The target was an insulinase family protein from Staphylococcus pseudintermedius, possibly a single domain of it.

Target sequence (residues written without a prefix): MKVTKLFYADLDQNLYNLFQNEIKVTYFNKSDSYINQIKAVVNIGGYQYQTGAAHFIEHLKFWKENNNLYDLMNYFGTIMNANTTEYETNFLLYCSKENTVSTLTNFTSYLLNHSYTIEEFNKEKKIILNEVKGYHSILVDENEKLEYVKKIIGDENQINDISKRYLENLSSICYQKRNS

Starting antibody Fv (heavy chain H: and light chain L:, each numbered sequentially): VH: EVQLVESGPALVKPTQTLTLTCSFSGFSLSTSGVRVSWIRQPPGKALEWLALILYFQSKDYITYSSSLKTRLTISKDTSKSQVVLTMTNMDPVDTATYYCARLGSRGPHEQGTFGLWGRGTLVTVSS VL: QPVLTQPPSASGTPGQRVTISCSGSSSDIEILYISWYQQVPGTAPKLLIYGNSNRPSGVPDRFSGSKSATSASLAISGLQSEDEADYYCAAPDLSNPNTWVFGGGTKLTVL

In silico complex, binder last:
């Protein structure tokens, strides 16, 4: 899966902030379309740090000050996806032209937030642990696929070993340029 | 465990106002970002999206089909776990099965899709 | 708002592959987020494909979705008699946030 890199002709403040924090943004806008597609790529993946950490941070990025980004994106009518691969975390946004600036403003604010409450951490930890229980039902003939998923998401012991402070520090390193 | 059930009159006379109720369990309309929608289907015809209600930051937000918006009102009763659709000035062409559905709200898999449907309720508009 | 156009009918024999198309009224189909619904007569619609090509849990892998620059497609391989149903594509109308459109539907007959 290859990230298409586009040059920014005119950056608003949010695109500039993402770019300065080594978040690569690809922007697809067709001339007669009122719809924008935005892809953001962060160089943190499941193989680079403590097993399960990159995926857990991906989950935490939807929280800020006890507010969930999906709730806000649903209000804007923005469709949002995310995934964690071996070496990257990807975010894909589909939004109206009218709501693009609002979408990007809030998306930037959440991605660049590196502090989480214990409530947010515990909520997402529980969700991830339930995901782990779910993939244990994968059929035996898909064992290589199961091992891949385990290396990205982690197992129950690995997830329970991950601390909030560790994830906050890692977020500050991977979602923020050397200015910190 | 999560369910939606539509209820309302089976028969309505032309010009009357239809009121439909979607009763649900296993989720809350007080949860920010939860979206519930109404869709209808005339017998033997296509699905038609009607309306949506969502709760966000202590307020309800509502969208309607552009062709029907002057006739539609959607509301909720959080204490009863209900969403209510009102449609004015009913006509025989409004004879349809009316469905309520919940959109996927969080996570990368099902956001923006109608993942959970009620069984539907047939409303016939006839003298 | 986009108009999603489907053929009104499709048919195939058991074991064949059948494709149902969904085309948009504008050049926006390339960036639309398409979902597909199966409706067995007398029942409510059921989510079959989301995000253009993803299957929810419980949907057999003989159902697949794809999208090109000009259209979206639902493919059913290894056609079975129980696949006889109506099929609808749908998309959010992102230019009118939080509104949706459905295609006209395709009646699939298994011969």
């Amino acid at each position: 899966m290859k990230v298409t890199k586009l040059f920014y002709a005119d950056l608003d403040q949010n695109l500039y902030n993402l770019f300065q924090n080594e978040i690569k943004v690809t922007y697809f806008n067709k001339s007669d379309s009122y719809i924008n597609q935005i892809k953001a790529v962060v160089n943190i993946g499941g193989y680079q740090y403590q097993t399960g950490a990159a995926h857990f941070i991906e989950h935490l990025k939807f929280w800020k000050e006890n507010n969930n980004l999906y709730d806000l994106m649903n209000y804007f009518g923005t469709i949002m996806n995310a995934n964690t691969t071996e070496y990257e975390t990807n975010f894909l946004l589909y939004c109206s032209k009218e709501n693009t600036v609002s979408t990007l403003t809030n998306f930037t604010s959440y991605l660049l937030n590196h502090s989480y409450t214990i409530e947010e951490f515990n909520k997402e930890k529980k969700i991830i642990l339930n995901e782990v229980k779910g993939y244990h039902s994968i059929l035996v003939d898909e064992n290589e696929k199961l091992e891949y998923v385990k290396k990205i998401i982690g197992d129950e012991n690995q997830i329970n070993d991950i601390s909030k402070r560790y994830l906050e520090n890692l977020s500050s390193i991977c979602y923020q340029k050397r200015n910190s | 465990e999560v369910q939606l059930v539509e209820s309302g009159p089976a028969l309505v006379k032309p010009t009357q106002t239809l009121t439909l109720t979607c009763s649900f369990s296993g989720f809350s309309l007080s949860t920010s970002g939860v979206r519930v929608s109404w869709i209808r289907q005339p017998p033997g015809k296509a699905l038609e999206w009607l309306a949506l209600i969502l709760y966000f930051q202590s307020k309800d937000y509502i969208t309607y089909s552009s062709s029907l918006k002057t006739r539609l009102t959607i509301s909720k009763d959080t204490s009863k776990s209900q969403v209510v659709l009102t449609m004015t000035n009913m006509d025989p062409v409004d004879t349809a099965t009316y469905y309520c559905a919940r959109l996927g709200s969080r996570g990368p898999h099902e956001q923006g899709t109608f993942g959970l449907w009620g069984r539907g309720t047939l409303v016939t508009v006839s003298s | 708002q986009p108009v999603l156009t489907q053929p009104p009918s499709a048919s195939g024999t058991p074991g064949q592959r059948v494709t149902i198309s969904c085309s948009g009224s504008s050049s926006d189909i390339e960036i639309l987020y398409i979902s597909w619904y199966q409706q067995v007569p007398g029942t409510a619609p059921k989510l079959l494909i989301y995000g253009n090509s993803n299957r929810p849990s419980g949907v057999p892998d003989r159902f697949s979705g794809s999208k090109s620059a000009t259209s979206a497609s639902l493919a059913i391989s290894g056609l079975q008699s129980e696949d006889e149903a109506d099929y609808y594509c749908a998309a959010p109308d992102l230019s009118n946030p939080n509104t949706w459109v459905f295609g006209g539907g395709t009646k699939l007959t298994v011969l």

All structures and binding effects here were computed rather than measured, and may be mistaken.

## Step 1: H:G33Y and H:G107K

When we introduced H:G33Y and H:G107K, what we saw was far looser predicted binding than in the starting baseline. H:G33 in CDR-H1 had grazed D71 and N74, and H:G107 in CDR-H3 had grazed Y70, all on a target helix. The variant could not be placed reliably, perhaps because one or both sites lacked room.

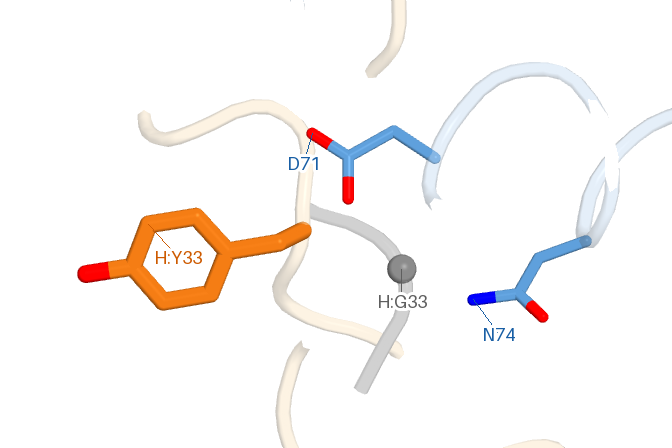
H:G33Y near D71 and N74, with the old side chain gray, the new one orange and target residues blue. Here and below, any dashes link polar atoms that lie close in one sampled model; some don't hold up in repeat predictions, and the text doesn't count them.

## Step 2: H:S32M and H:G112P

Where H:S32M and H:G112P were made, predicted affinity fell steeply. H:S32 in CDR-H1 had brushed D71, while H:G112 in CDR-H3 had no lasting contact. Proline may have distorted its loop, but no dependable structure emerged to settle the cause.

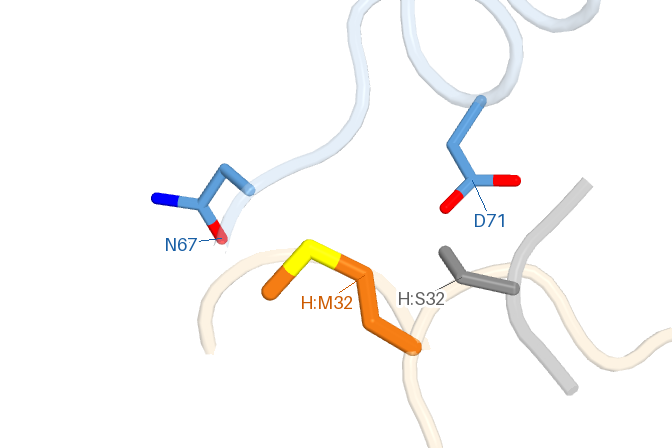
H:S32M with N67 and D71.

## Step 3: H:Q57R

Against the baseline, H:Q57R was computed to be about equivalent. The CDR-H2 glutamine had no consistent partner, and arginine only skimmed L72. Elsewhere, L:N98 lost its hydrogen bond to the Y75 backbone. The baseline stood.

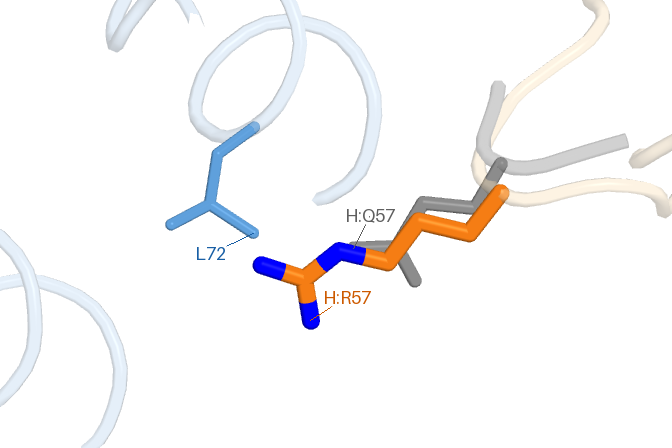
H:Q57R beside L72.

## Step 4: L:L94S

With L:L94S introduced, what we saw was far tighter predicted binding, and this became the baseline. The CDR-L3 leucine had rested against the target's strand residues I35, I79 and Y94, whereas serine kept only I35.

The antibody shifted: H:S32 hydrogen-bonded to N67, H:L52 met Y75 and H:L54 met L72, while contacts from H:F56 to Y75, H:S105 to N74 and H:P108 to N81 lapsed. The benefit probably came from this reseating rather than from serine's own contact.

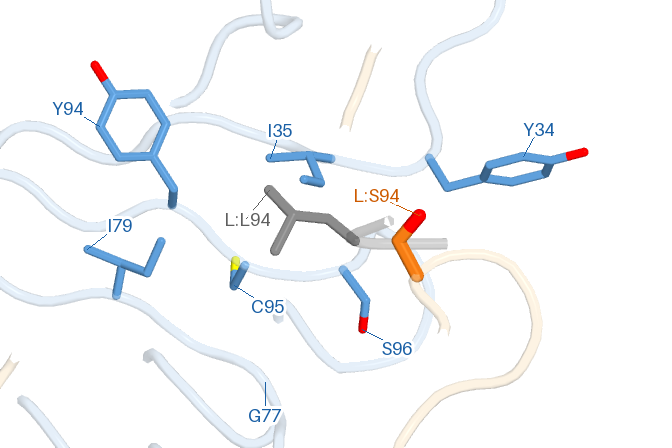
L:L94S with Y34, I35, I79 and Y94 among the surrounding residues.

## Step 5: H:R35M and L:S94P

Where H:R35M and L:S94P were made, predicted affinity climbed, and both were carried forward. The CDR-H1 arginine had by then only grazed D71 and N74; methionine lay against N74 and Y75, its flexible nonpolar chain plausibly suiting the tyrosine ring. Proline added Y34 to the I35 contact. New hydrogen bonds linked H:T63 to Y75, the H:G104 backbone to N74 and H:S105 to D71. This step alone could not divide the credit.

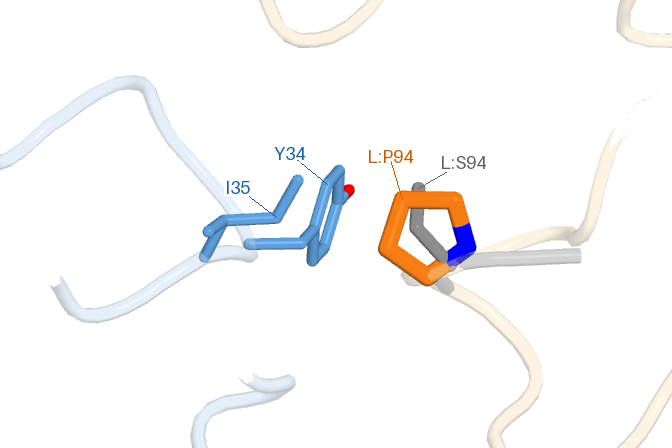
L:S94P beside Y34 and I35.

## Step 6: L:I31V and L:P94L

Comparing L:I31V plus L:P94L with the baseline gave a roughly equal prediction, and neither was kept. Valine in CDR-L1 retained isoleucine's contacts with I35 and Y94, while leucine held I35 but not Y34. Leucine's uneventful return suggested that its earlier cost depended on the surrounding residues and pose.

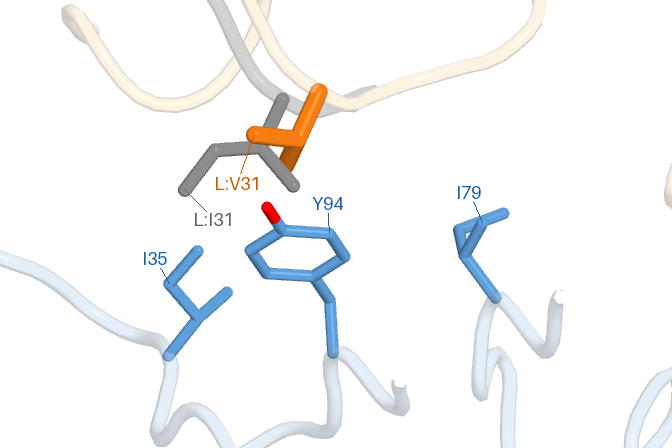
L:I31V with I35, I79 and Y94.

## Step 7: L:D28S and L:Y33H

On introducing L:D28S and L:Y33H in CDR-L1, we saw looser predicted binding. Aspartate had hydrogen-bonded to S33 and the Y34 backbone and leaned on I35; the shorter, uncharged serine held none of these. Histidine still met I79, as tyrosine had, so the aspartate was the likelier loss, although it was not tested alone.

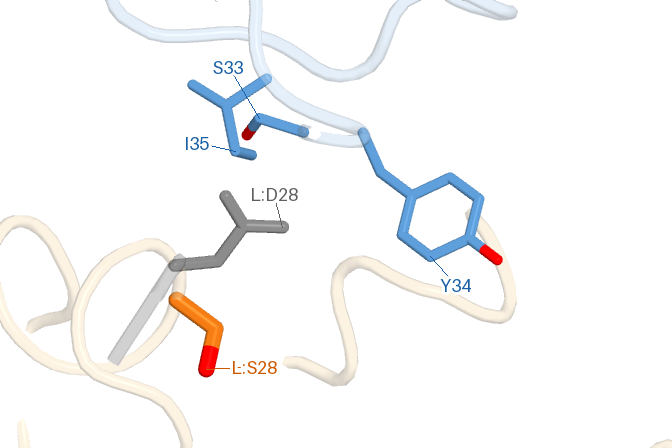
L:D28S near S33, Y34 and I35.

## Step 8: H:Y61T and H:Q111T

Where H:Y61T and H:Q111T were made, modelled affinity dropped sharply. H:Y61 in CDR-H2 had covered L72 and Y75, and H:Q111 in CDR-H3 had hydrogen-bonded to the T78 backbone. Threonine may have been too short at either site, but the complex was too uncertain to tell.

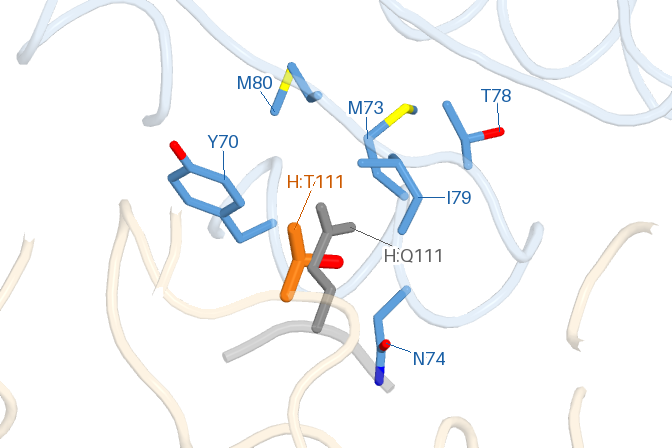
H:Q111T with Y70, N74, T78 and M80 among its neighbours.

## Step 9: H:M35R

Set against the baseline, the reversion H:M35R was predicted to be far worse. Arginine kept methionine's contact with N74 but not with Y75. H:L52 also left Y75, H:L54 left L72, and the H:I62 backbone lost its hydrogen bond to Y75. This isolated methionine's value and suggested that a charged group here unsettled the hydrophobic cluster around Y75.

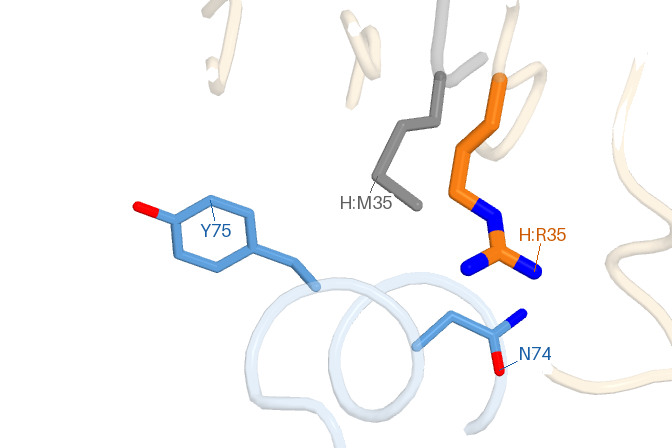
H:M35R beside N74 and Y75.

## Step 10: H:M35R and L:Y33G

When we introduced H:M35R with L:Y33G, we saw looser predicted binding. Arginine hydrogen-bonded to N74 but again missed Y75, and glycine gave up tyrosine's contact with I79. The antibody moved, losing the H:S32, H:L52 and H:L54 contacts acquired in step 4. The contacts did not clearly explain why the pair cost less than H:M35R alone.

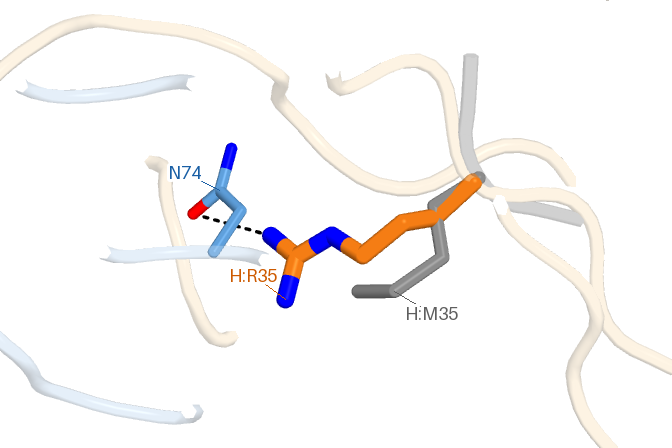
H:M35R near N74, with the old binder laid onto the new pose.

## Step 11: L:W100T

Where L:W100T was made, predicted affinity was preserved, and the baseline remained. The CDR-L3 tryptophan had only brushed N74. Threonine made no lasting contact, while H:Q111 settled against N74, so the large ring appeared dispensable.

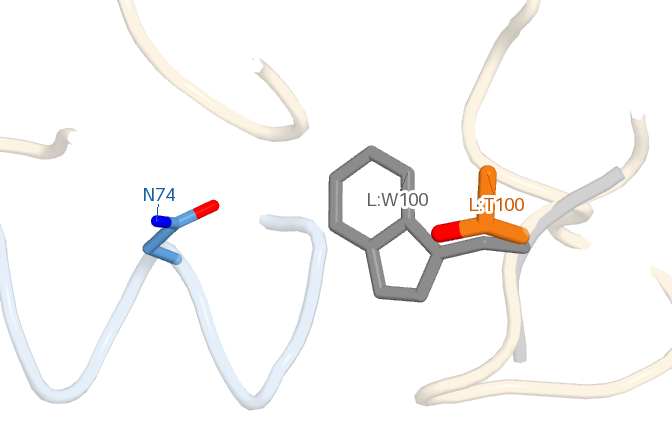
L:W100T near N74.

## Step 12: H:R106T and L:L32D

Relative to the baseline, H:R106T with L:L32D came out far worse in the prediction. The CDR-H3 arginine had touched N68 and formed a salt bridge with D71, despite the like charge of K123 nearby. The CDR-L1 leucine had rested on I35, an unsuitable partner for a carboxylate. Neither replacement engaged the target, and L:D28 lost S33. Either substitution could have been responsible.

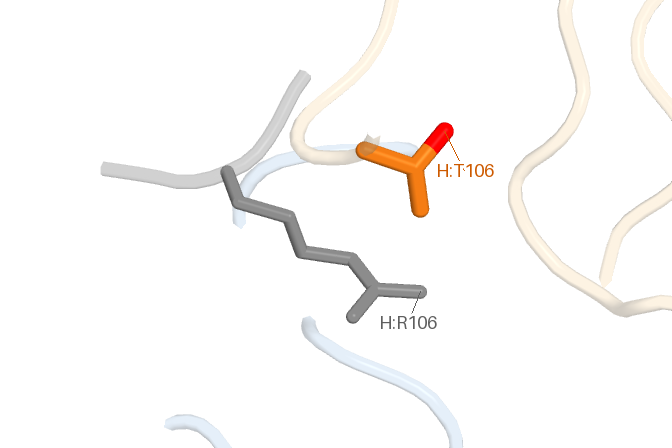
H:R106T, with the old binder laid onto the new pose and no target residue close enough to draw.

## Step 13: H:Y61R

Introducing H:Y61R left us with steady predicted binding and the same baseline. Arginine lay against L72 and Y75 just as tyrosine had, its long aliphatic stem presumably standing in for the ring.

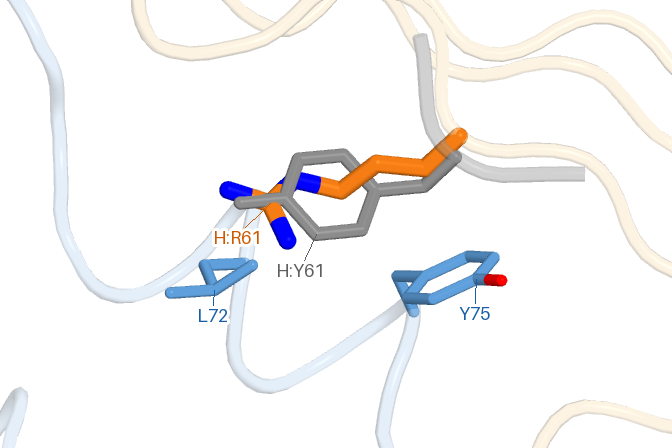
H:Y61R against L72 and Y75.

## Step 14: H:Y61L and L:Y33F

Where H:Y61L and L:Y33F were made, computed affinity held about level, and neither was adopted. Leucine kept Y75, although both it and H:L54 lost touch with L72. Phenylalanine preserved the I79 contact, suggesting that the L:Y33 hydroxyl contributed little.

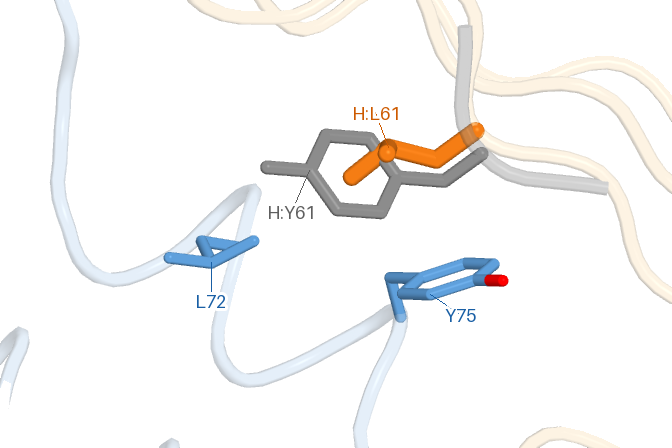
H:Y61L with L72 and Y75.

## Step 15: H:S105G and L:P92Q

Compared with the baseline, H:S105G plus L:P92Q was predicted to be better, and both were retained. In CDR-H3, glycine traded serine's hydrogen bond to D71 for a backbone bond to N74, which H:G104 relinquished. In CDR-L3, proline had made no lasting contact, but glutamine reached the G77 backbone with a hydrogen bond. H:R106 also met Y70, and H:Q111 met N74. Either substitution, or both, could have supplied the gain.

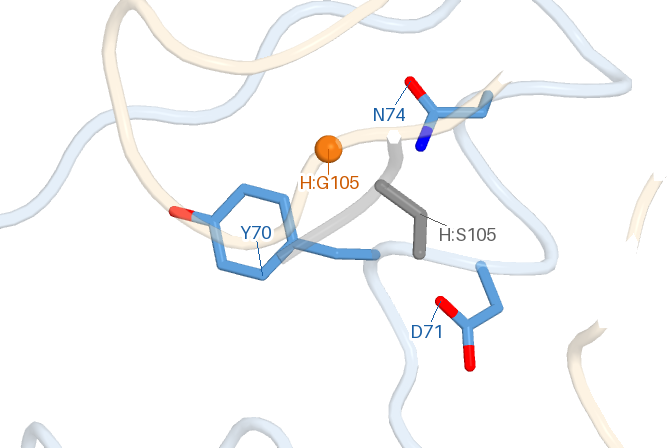
H:S105G with Y70, D71 and N74.

## Step 16: H:G105V and H:G107S

Once we introduced H:G105V and H:G107S, we saw far looser predicted binding. Valine pressed against D71 and N74 but lacked glycine's backbone hydrogen bond, while serine merely grazed Y70, as glycine had. H:R106 and H:Q111 both left Y70, and H:Q111 lost its bond to the M80 backbone. One or both side chains probably disturbed the loop's fit.

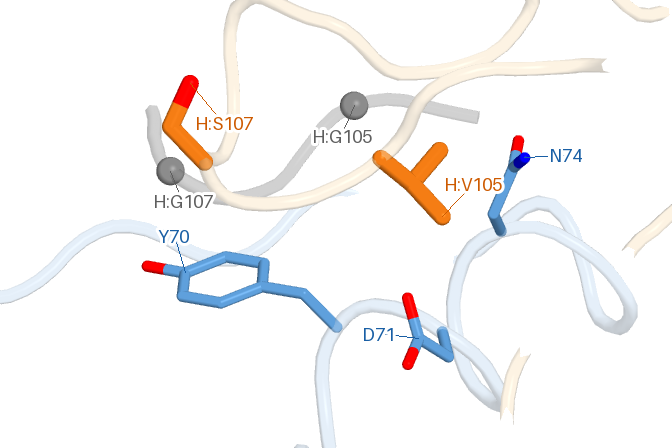
H:G105V and H:G107S near Y70, D71 and N74.

## The resulting design

The best design came from step 15 and differed from the start by H:R35M, H:S105G, L:P92Q and L:L94P. Its interface was modelled with confidence, and its predicted binding was far better than the start's.

Final sequence: VH: EVQLVESGPALVKPTQTLTLTCSFSGFSLSTSGVMVSWIRQPPGKALEWLALILYFQSKDYITYSSSLKTRLTISKDTSKSQVVLTMTNMDPVDTATYYCARLGGRGPHEQGTFGLWGRGTLVTVSS VL: QPVLTQPPSASGTPGQRVTISCSGSSSDIEILYISWYQQVPGTAPKLLIYGNSNRPSGVPDRFSGSKSATSASLAISGLQSEDEADYYCAAQDPSNPNTWVFGGGTKLTVL

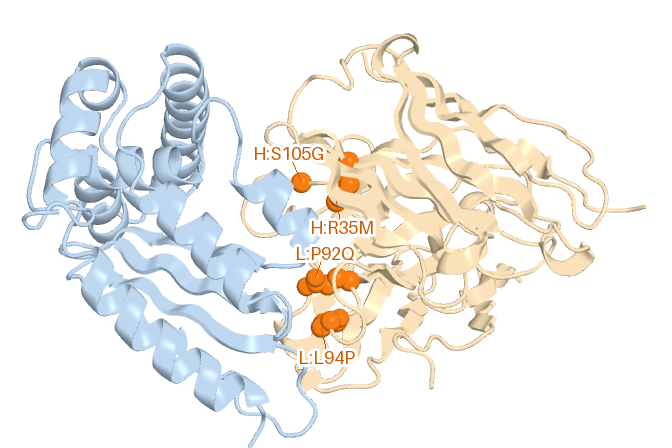
The final complex, with the target pale blue, the binder pale orange and side chains that differ from the start as orange spheres.

On the target's helix, the predictions favored nonpolar cover for L72 and Y75 from H:M35, H:L52, H:L54 and H:F56. Methionine at H:35 had the most direct support, whereas H:61 accepted tyrosine, arginine or leucine. The polar positions were served by the H:R106 salt bridge to D71, backbone hydrogen bonds from H:G105 and H:G112 to N74, and glutamines at H:111 and L:92 reaching the backbone of T78, M80 and G77.

On the neighbouring strands and loop, they favored L:D28 bonding to S33 and Y34, nonpolar residues at L:31 and L:32 beside I35, and an aromatic ring at L:33 against I79. The preference at L:94 depended on context.

The clearest thing to avoid was arginine at H:35. On the weaker evidence of paired substitutions, the predictions also disfavored filling the glycine positions of CDR-H1 and CDR-H3, putting an acid at L:32, and shortening H:R106, H:Q111 or L:D28.